A phenylalanine on a β-strand sat at the heart of this site, with a hydrophobic helical surface beside it and polar side chains around the rim. The target was a GIY-YIG nuclease superfamily protein from Hyphomicrobiales, possibly a single domain of it.

Target sequence: MDGAYVYILKCADGSYYAGTARDGLQRRVDEHNAGSFGGYTALRRPVALVFSQWFERVTDAIAAERQIKGWSRAKRKL

Starting 80-residue minibinder: QLFFKDAKGEKIEATILDIGAKETGDYVRYSLQFKAFIKGKDYPLQPEILLPKKNRGNLKEIIYETVFIAVKLLAAFLNQ

Folding the sequences together gives this model.
């Protein structure tokens, strides 16, 4: 079973974006800043990686991402 | 030393043990080593930060945010 990173980007408007990656965090940040992912981060470039954590199990990374995204959803509802 | 509380009011103390920096391409990678003391136990945490080589923003603020995020995530895991 392979692991994954959970990561958080800080966007230009001060908001946050959470995602997962198997590897290549620097490439992933470059892709976000190039607008390759579209959506939330493309509209709020530039973005900076302000947190990442490796998880030995992908299921743990997914659970962590879900926790973090719950924080973002609550922030957005205000 | 940084102090936090979880949703139940339990005290959390975070201590930064080391901050490493390594240039990689157009970025500097900061590797934090810290521990969080929760309910009588130390939990080691090793989050990373990746910032452009050009000086952007306040590094101290970003480190604080990183530690806060890591501690919040750990607390959520422990309170499941």

That phenylalanine was Phe51. The binder's fifth strand paired with the target's backbone on either side of it, at Leu49 and Ser52, while the binder's helix covered the ring. All structures and effects on binding here were computational judgments, not measurements. Each variant was compared with its parent sequence, the best binder design up to that point.

## Variant 1: positions 47, 70, 72 and 73

Predicted affinity fell sharply on changing proline 47 to aspartate, alanine 70 to glycine, lysine 72 to tyrosine and leucine 73 to arginine. No reliable complex emerged. Pro47 and Leu73 had both rested on target Phe51, so placing charges there was a plausible cause, though no swap was isolated.

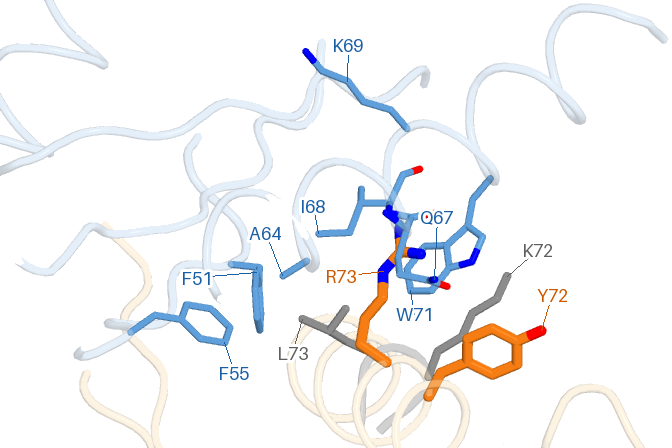
Leucine 73 to arginine and lysine 72 to tyrosine are overlaid on the parent's pose, with old side chains gray, new ones orange and target residues, including Phe51 and Trp71, blue. Throughout, dashed lines are the polar contacts of just the one model drawn; the text counts only contacts that most of the models share.

## Variant 2: position 70

Swapping alanine 70 to phenylalanine made a far poorer predicted binder. This helix alanine had only grazed target Phe51, and with the larger residue the binder could not be placed with confidence. There was probably no room for a second ring.

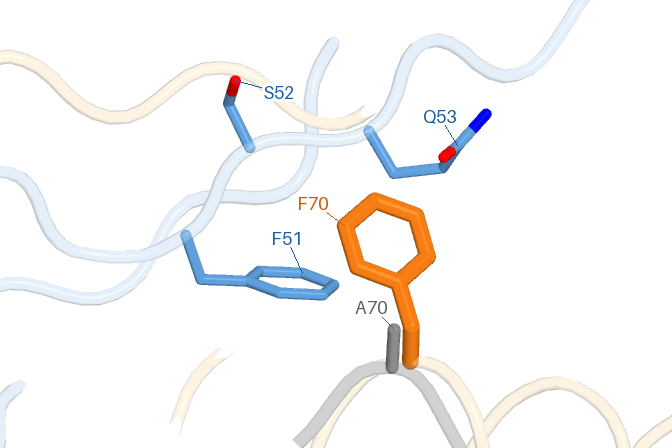
Alanine 70 to phenylalanine is shown beside target Phe51, Ser52 and Gln53.

## Variant 3: positions 26, 48, 66 and 72

The variant combining aspartate 26 to alanine, glutamate 48 to glutamine, threonine 66 to glutamine and lysine 72 to arginine greatly underperformed in silico. Its docking was uncertain. In the parent's helix, Thr66 had hydrogen-bonded to the backbone of target Val50 and touched Phe51, a close fit that a longer glutamine may have spoiled. The other swaps could also have contributed.

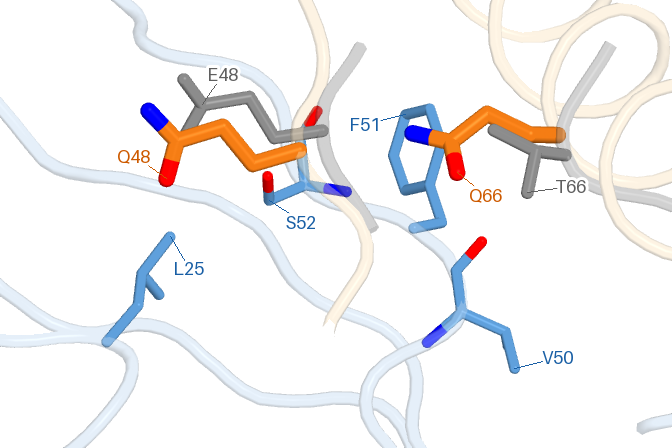
Glutamate 48 to glutamine and threonine 66 to glutamine appear with target Val50, Phe51 and Ser52.

## Variant 4: position 2

With leucine 2 to tyrosine, predicted affinity rose. Neither side chain at this first-strand position made lasting contact with the target, so the contacts did not explain the gain. Tyr2 entered the parent sequence.

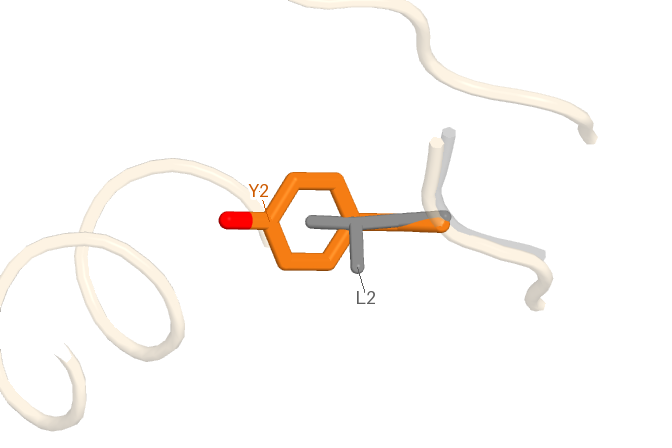
Leucine 2 to tyrosine is shown with no target residue near enough to draw.

## Variant 5: position 72

Changing lysine 72 to arginine left predicted affinity about level. The helix lysine had lain against target Trp71 and Leu78, and arginine kept only the tryptophan contact. Both have long stems that can rest on an aromatic ring, which may explain the tie. The parent kept lysine.

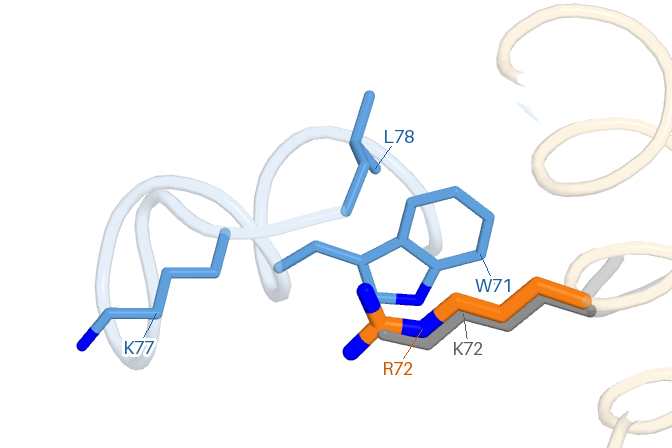
Lysine 72 to arginine appears near target Trp71, Lys77 and Leu78.

## Variant 6: position 45

The swap of leucine 45 to glutamine gave a better predicted binder. On the fourth strand, leucine had lacked a steady partner, whereas glutamine brushed target Gln53. Binder Glu65 also gained packing against target Lys10. An amide may have suited this polar edge, although its contact was slight. Gln45 was carried forward.

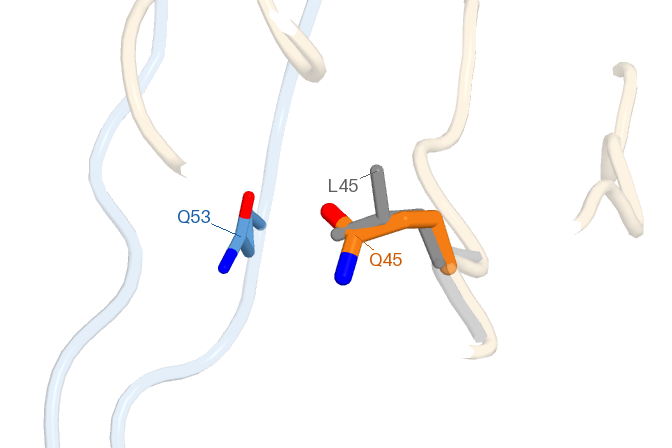
Leucine 45 to glutamine is shown with target Gln53.

## Variant 7: positions 25, 69 and 77

Together, glycine 25 to asparagine, isoleucine 69 to leucine and phenylalanine 77 to methionine roughly matched the parent in silico. Loop residue 25 lost a faint contact with target Gln26. In the helix, Leu69 kept target Ile8 but traded Phe51 and Leu78 for Tyr16, while Met77 kept target Ala63 and Ala64 but lost Phe55. Gains and losses may have cancelled, and nothing was retained.

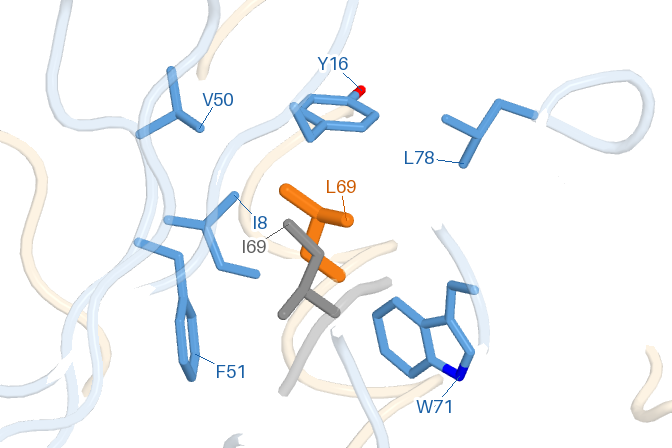
Isoleucine 69 to leucine appears among target Ile8, Tyr16, Phe51 and Leu78.

## Variant 8: positions 62, 65 and 77

Changing isoleucine 62 to lysine, glutamate 65 to isoleucine and phenylalanine 77 to valine produced a much poorer predicted binder. Along the helix, residue 62 left target Val50, residue 65 lost its salt bridge to target Lys10 and hydrogen bond to Tyr16, and Val77 met target Phe55 and Asp60 in a shifted pose. Removing an acid while adding a positive charge near the target's lysine probably contributed.

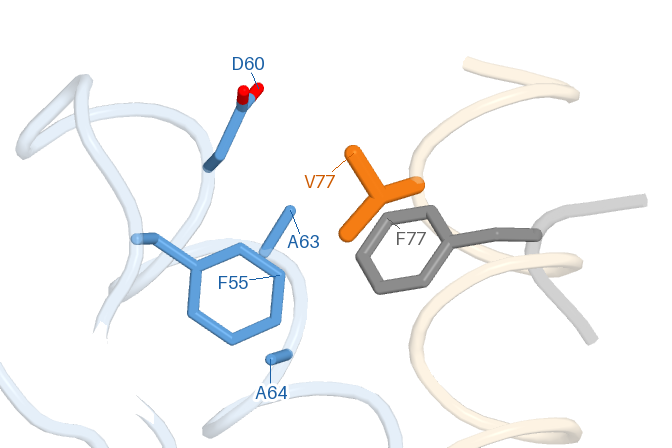
Phenylalanine 77 to valine is shown with target Phe55, Asp60, Ala63 and Ala64.

## Variant 9: position 73

Predicted affinity fell with leucine 73 to isoleucine. Leucine had nestled against target Phe51, Ala64 and Ile68. Isoleucine kept these and added Phe55 and Trp71, but binder Glu65 lost its packing on target Lys10. A β-branched side chain may have fitted this helix position less comfortably despite touching more of the target.

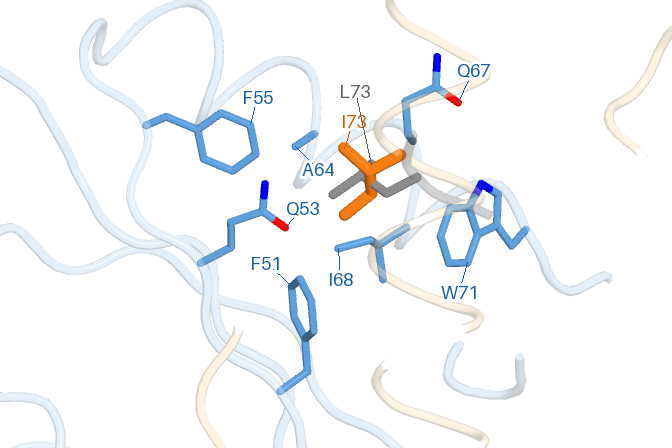
Leucine 73 to isoleucine appears among target Phe51, Phe55, Ala64, Ile68 and Trp71.

## Variant 10: positions 50, 69 and 73

With leucine 50 to tyrosine, isoleucine 69 to alanine and leucine 73 to arginine, the design underperformed badly in silico. No dependable binding mode remained. Leu50 had lain against target Gln26 and Leu49, and Ile69 and Leu73 had both touched target Phe51. Crowding at the strand, a cavity under the helix and a buried charge were all possible causes.

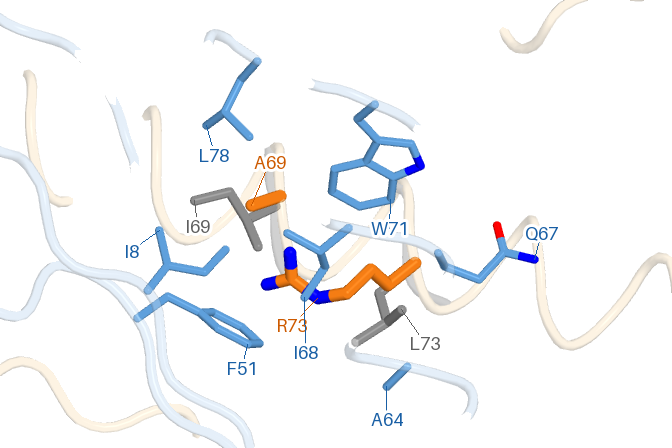
Leucine 73 to arginine and isoleucine 69 to alanine are overlaid on the parent's pose near target Ile8, Phe51 and Ile68.

## Variant 11: position 72

Lysine 72 to arginine, now in the parent containing Gln45, made no appreciable difference to predicted affinity. Either side chain leaned on target Trp71, again suggesting that they did the same job. Lysine stayed.

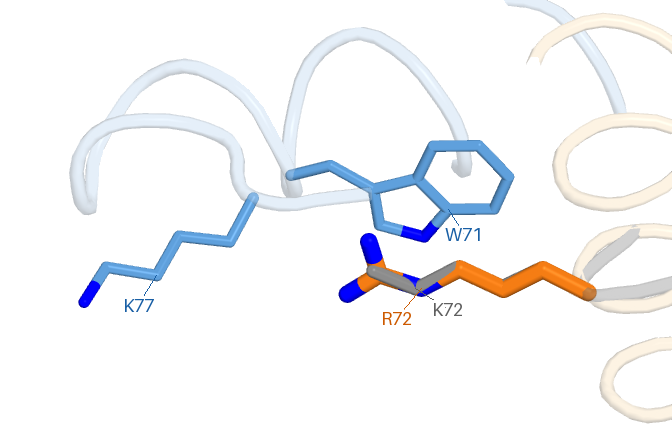
Lysine 72 to arginine is shown beside target Trp71 and Lys77.

## Variant 12: position 48

Swapping glutamate 48 to glutamine yielded a comparable predicted binder. Both residues made the same backbone hydrogen bonds from the fifth strand to target Ser52, so the charge seemed to matter little in this setting. The parent sequence was unchanged.

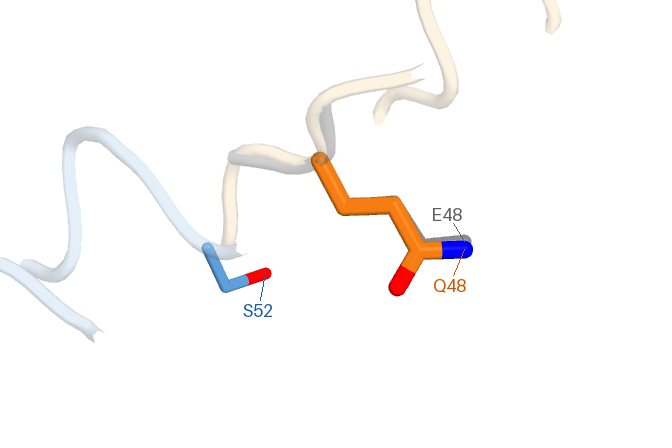
Glutamate 48 to glutamine appears with target Ser52.

## Variant 13: position 72

On changing lysine 72 to glycine, predicted affinity fell steeply. Glycine scarcely reached target Trp71, where the lysine had rested. Lost cover for the ring, perhaps with a less stable helix, would explain why arginine was tolerated here and glycine was not.

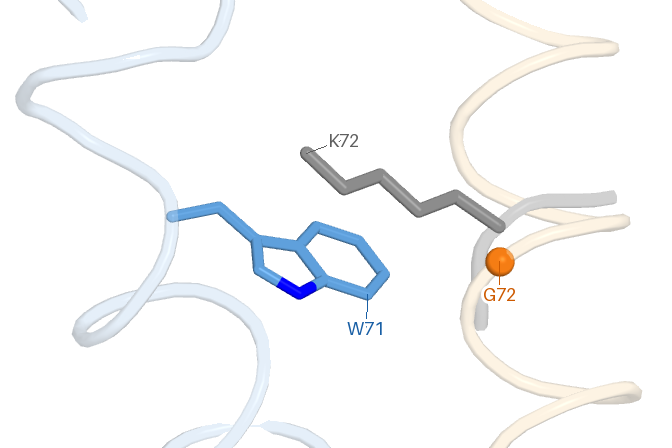
Lysine 72 to glycine is shown next to target Trp71.

## Variant 14: positions 29, 50 and 70

The combination of arginine 29 to asparagine, leucine 50 to isoleucine and alanine 70 to glycine outperformed the parent in silico. On the third strand, Asn29 hydrogen-bonded to target Gln26, where arginine had made no stable contact. Ile50, whose branching suits a strand, preserved leucine's contacts and added target Val29. Gly70 skimmed target Phe51 as alanine had.

Elsewhere, binder Tyr27 gained a hydrogen bond to target Asn33, while binder Thr24 lost its bonds to target Gln26. A better fit against this target helix was plausible, but no single swap could be credited. All three were kept.

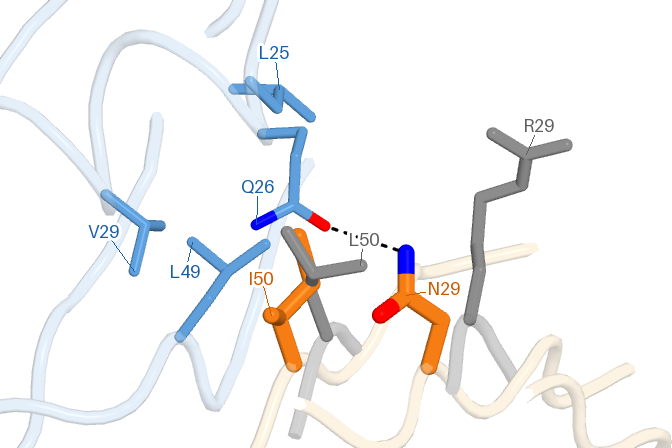
Leucine 50 to isoleucine and arginine 29 to asparagine appear with target Gln26, Val29 and Leu49.

## Variant 15: positions 38, 52, 62 and 72

Changing isoleucine 38 to tyrosine, proline 52 to leucine, isoleucine 62 to threonine and lysine 72 to arginine raised predicted affinity. Residue 38 stayed off the interface, and strand residue 52 moved from target Ala48 to Pro46. Thr62 still met target Val50, while Arg72 reached target Leu78 as well as Trp71. Binder Glu61 also formed a salt bridge with target Lys10. Arginine alone had been neutral in earlier parents, so the gain probably involved the other swaps. All four joined the parent sequence.

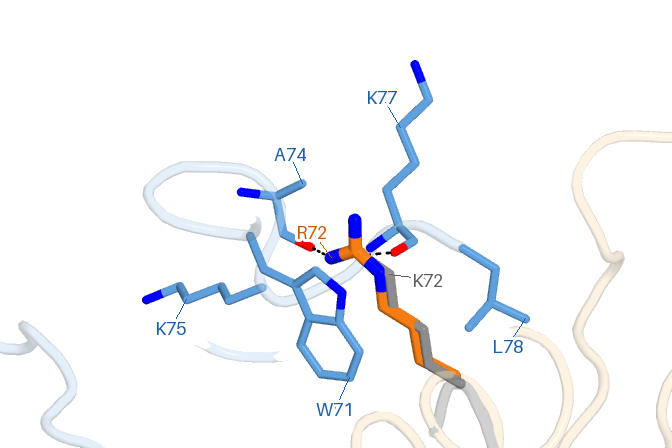
Lysine 72 to arginine is shown near target Trp71, Lys75 and Leu78.

## Variant 16: positions 27, 68, 71 and 73

Tyrosine 27 to valine, phenylalanine 68 to tyrosine, valine 71 to lysine and leucine 73 to methionine together made a far poorer predicted binder. The complex could not be modelled confidently. Valine could not supply Tyr27's hydrogen bonds to target Asp30 and Asn33. The helix swaps altered residues that had covered target Leu78 and the Phe51 patch, so several regions may have suffered at once.

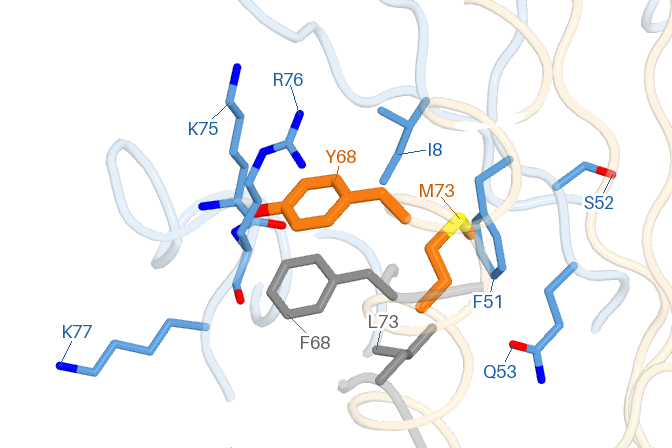
Leucine 73 to methionine and phenylalanine 68 to tyrosine are overlaid on the parent's pose near target Ile8, Phe51 and Arg76.

## Variant 17: positions 5, 45, 68 and 77

After lysine 5 to isoleucine, glutamine 45 to alanine, phenylalanine 68 to arginine and phenylalanine 77 to aspartate, predicted affinity fell a long way. No convincing pose was found. Phe68 had lain against target Arg76 and Leu78, and Phe77 against target Phe55, Ala63 and Ala64. Replacing these rings with charges probably cost more than altering the glancing contacts at positions 5 and 45.

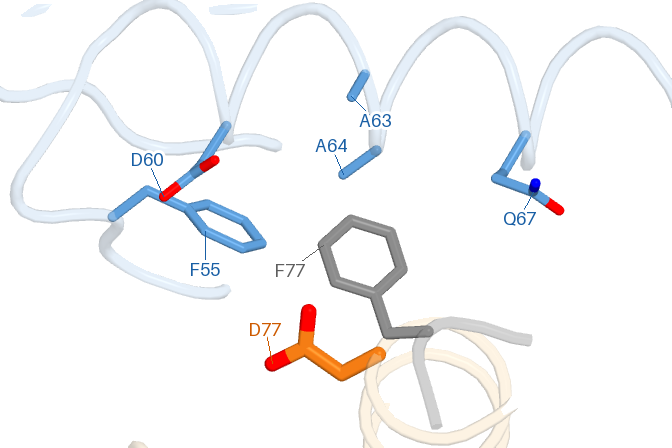
Phenylalanine 77 to aspartate is overlaid on the parent's pose beside target Phe55, Asp60, Ala63 and Ala64.

## Variant 18: position 48

Glutamate 48 to glutamine, made in the updated parent, strongly underperformed in silico. Glutamate had touched target Leu49 and bonded through its own backbone to Ser52, whereas glutamine bonded to that serine's backbone. Binder Asn29 lost its bond to target Gln26, and binder Pro47 left target Phe51. A previously neutral swap thus seemed to disturb the strand's alignment once its surroundings had changed, and it was not kept.

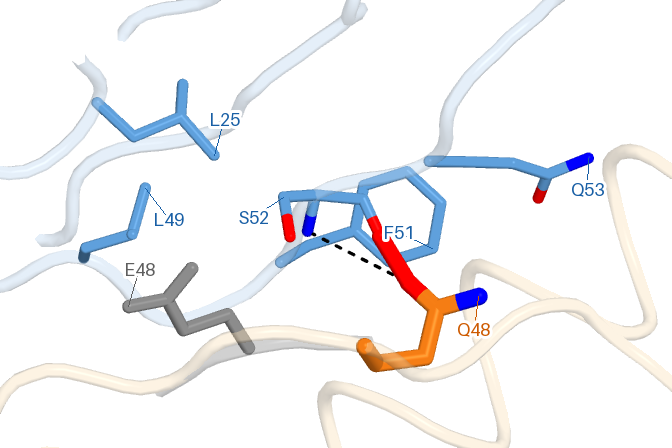
Glutamate 48 to glutamine appears with target Leu49, Phe51 and Ser52.

## What the predictions favored

Variant 15 was the best overall, a far better predicted binder than the starting design, with a confidently modelled interface. It carried Tyr2, Asn29, Tyr38, Gln45, Ile50, Leu52, Thr62, Gly70 and Arg72.

Final sequence: QYFFKDAKGEKIEATILDIGAKETGDYVNYSLQFKAFYKGKDYPQQPEIILLKKNRGNLKETIYETVFIGVRLLAAFLNQ

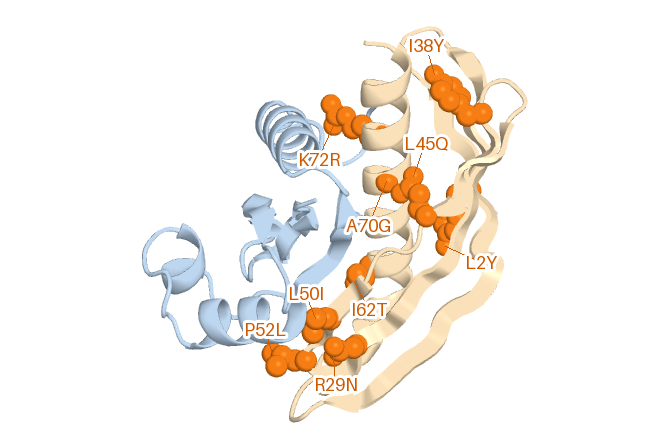
The final complex is shown with the target pale blue, the binder pale orange and side chains that differ from the start as orange spheres.

The predictions favored a binder helix with a hydrophobic face. Ile69 and Leu73 covered target Phe51, Phe77 lay on target Phe55, Ala63 and Ala64, and Phe68 and Val71 met target Leu78. Single swaps supported leucine over isoleucine at binder position 73, a small residue at 70, and a long lysine or arginine at 72 against target Trp71.

Beside the helix, they favored a strand bonded to target Leu49 and Ser52, with glutamate at binder position 48 and an aliphatic residue at 50. Polar partners completed the rim, though their support came only from combined swaps: binder Tyr27 for target Asp30 and Asn33, binder Asn29 for target Gln26, binder Thr66 for the backbone of target Val50, and binder Glu61 and Glu65 for target Lys10.

The changes to avoid, by these predictions, were bulk at binder position 70, glycine at 72 and, on less direct evidence, charges at 68, 73 or 77 or loss of the acid at 65.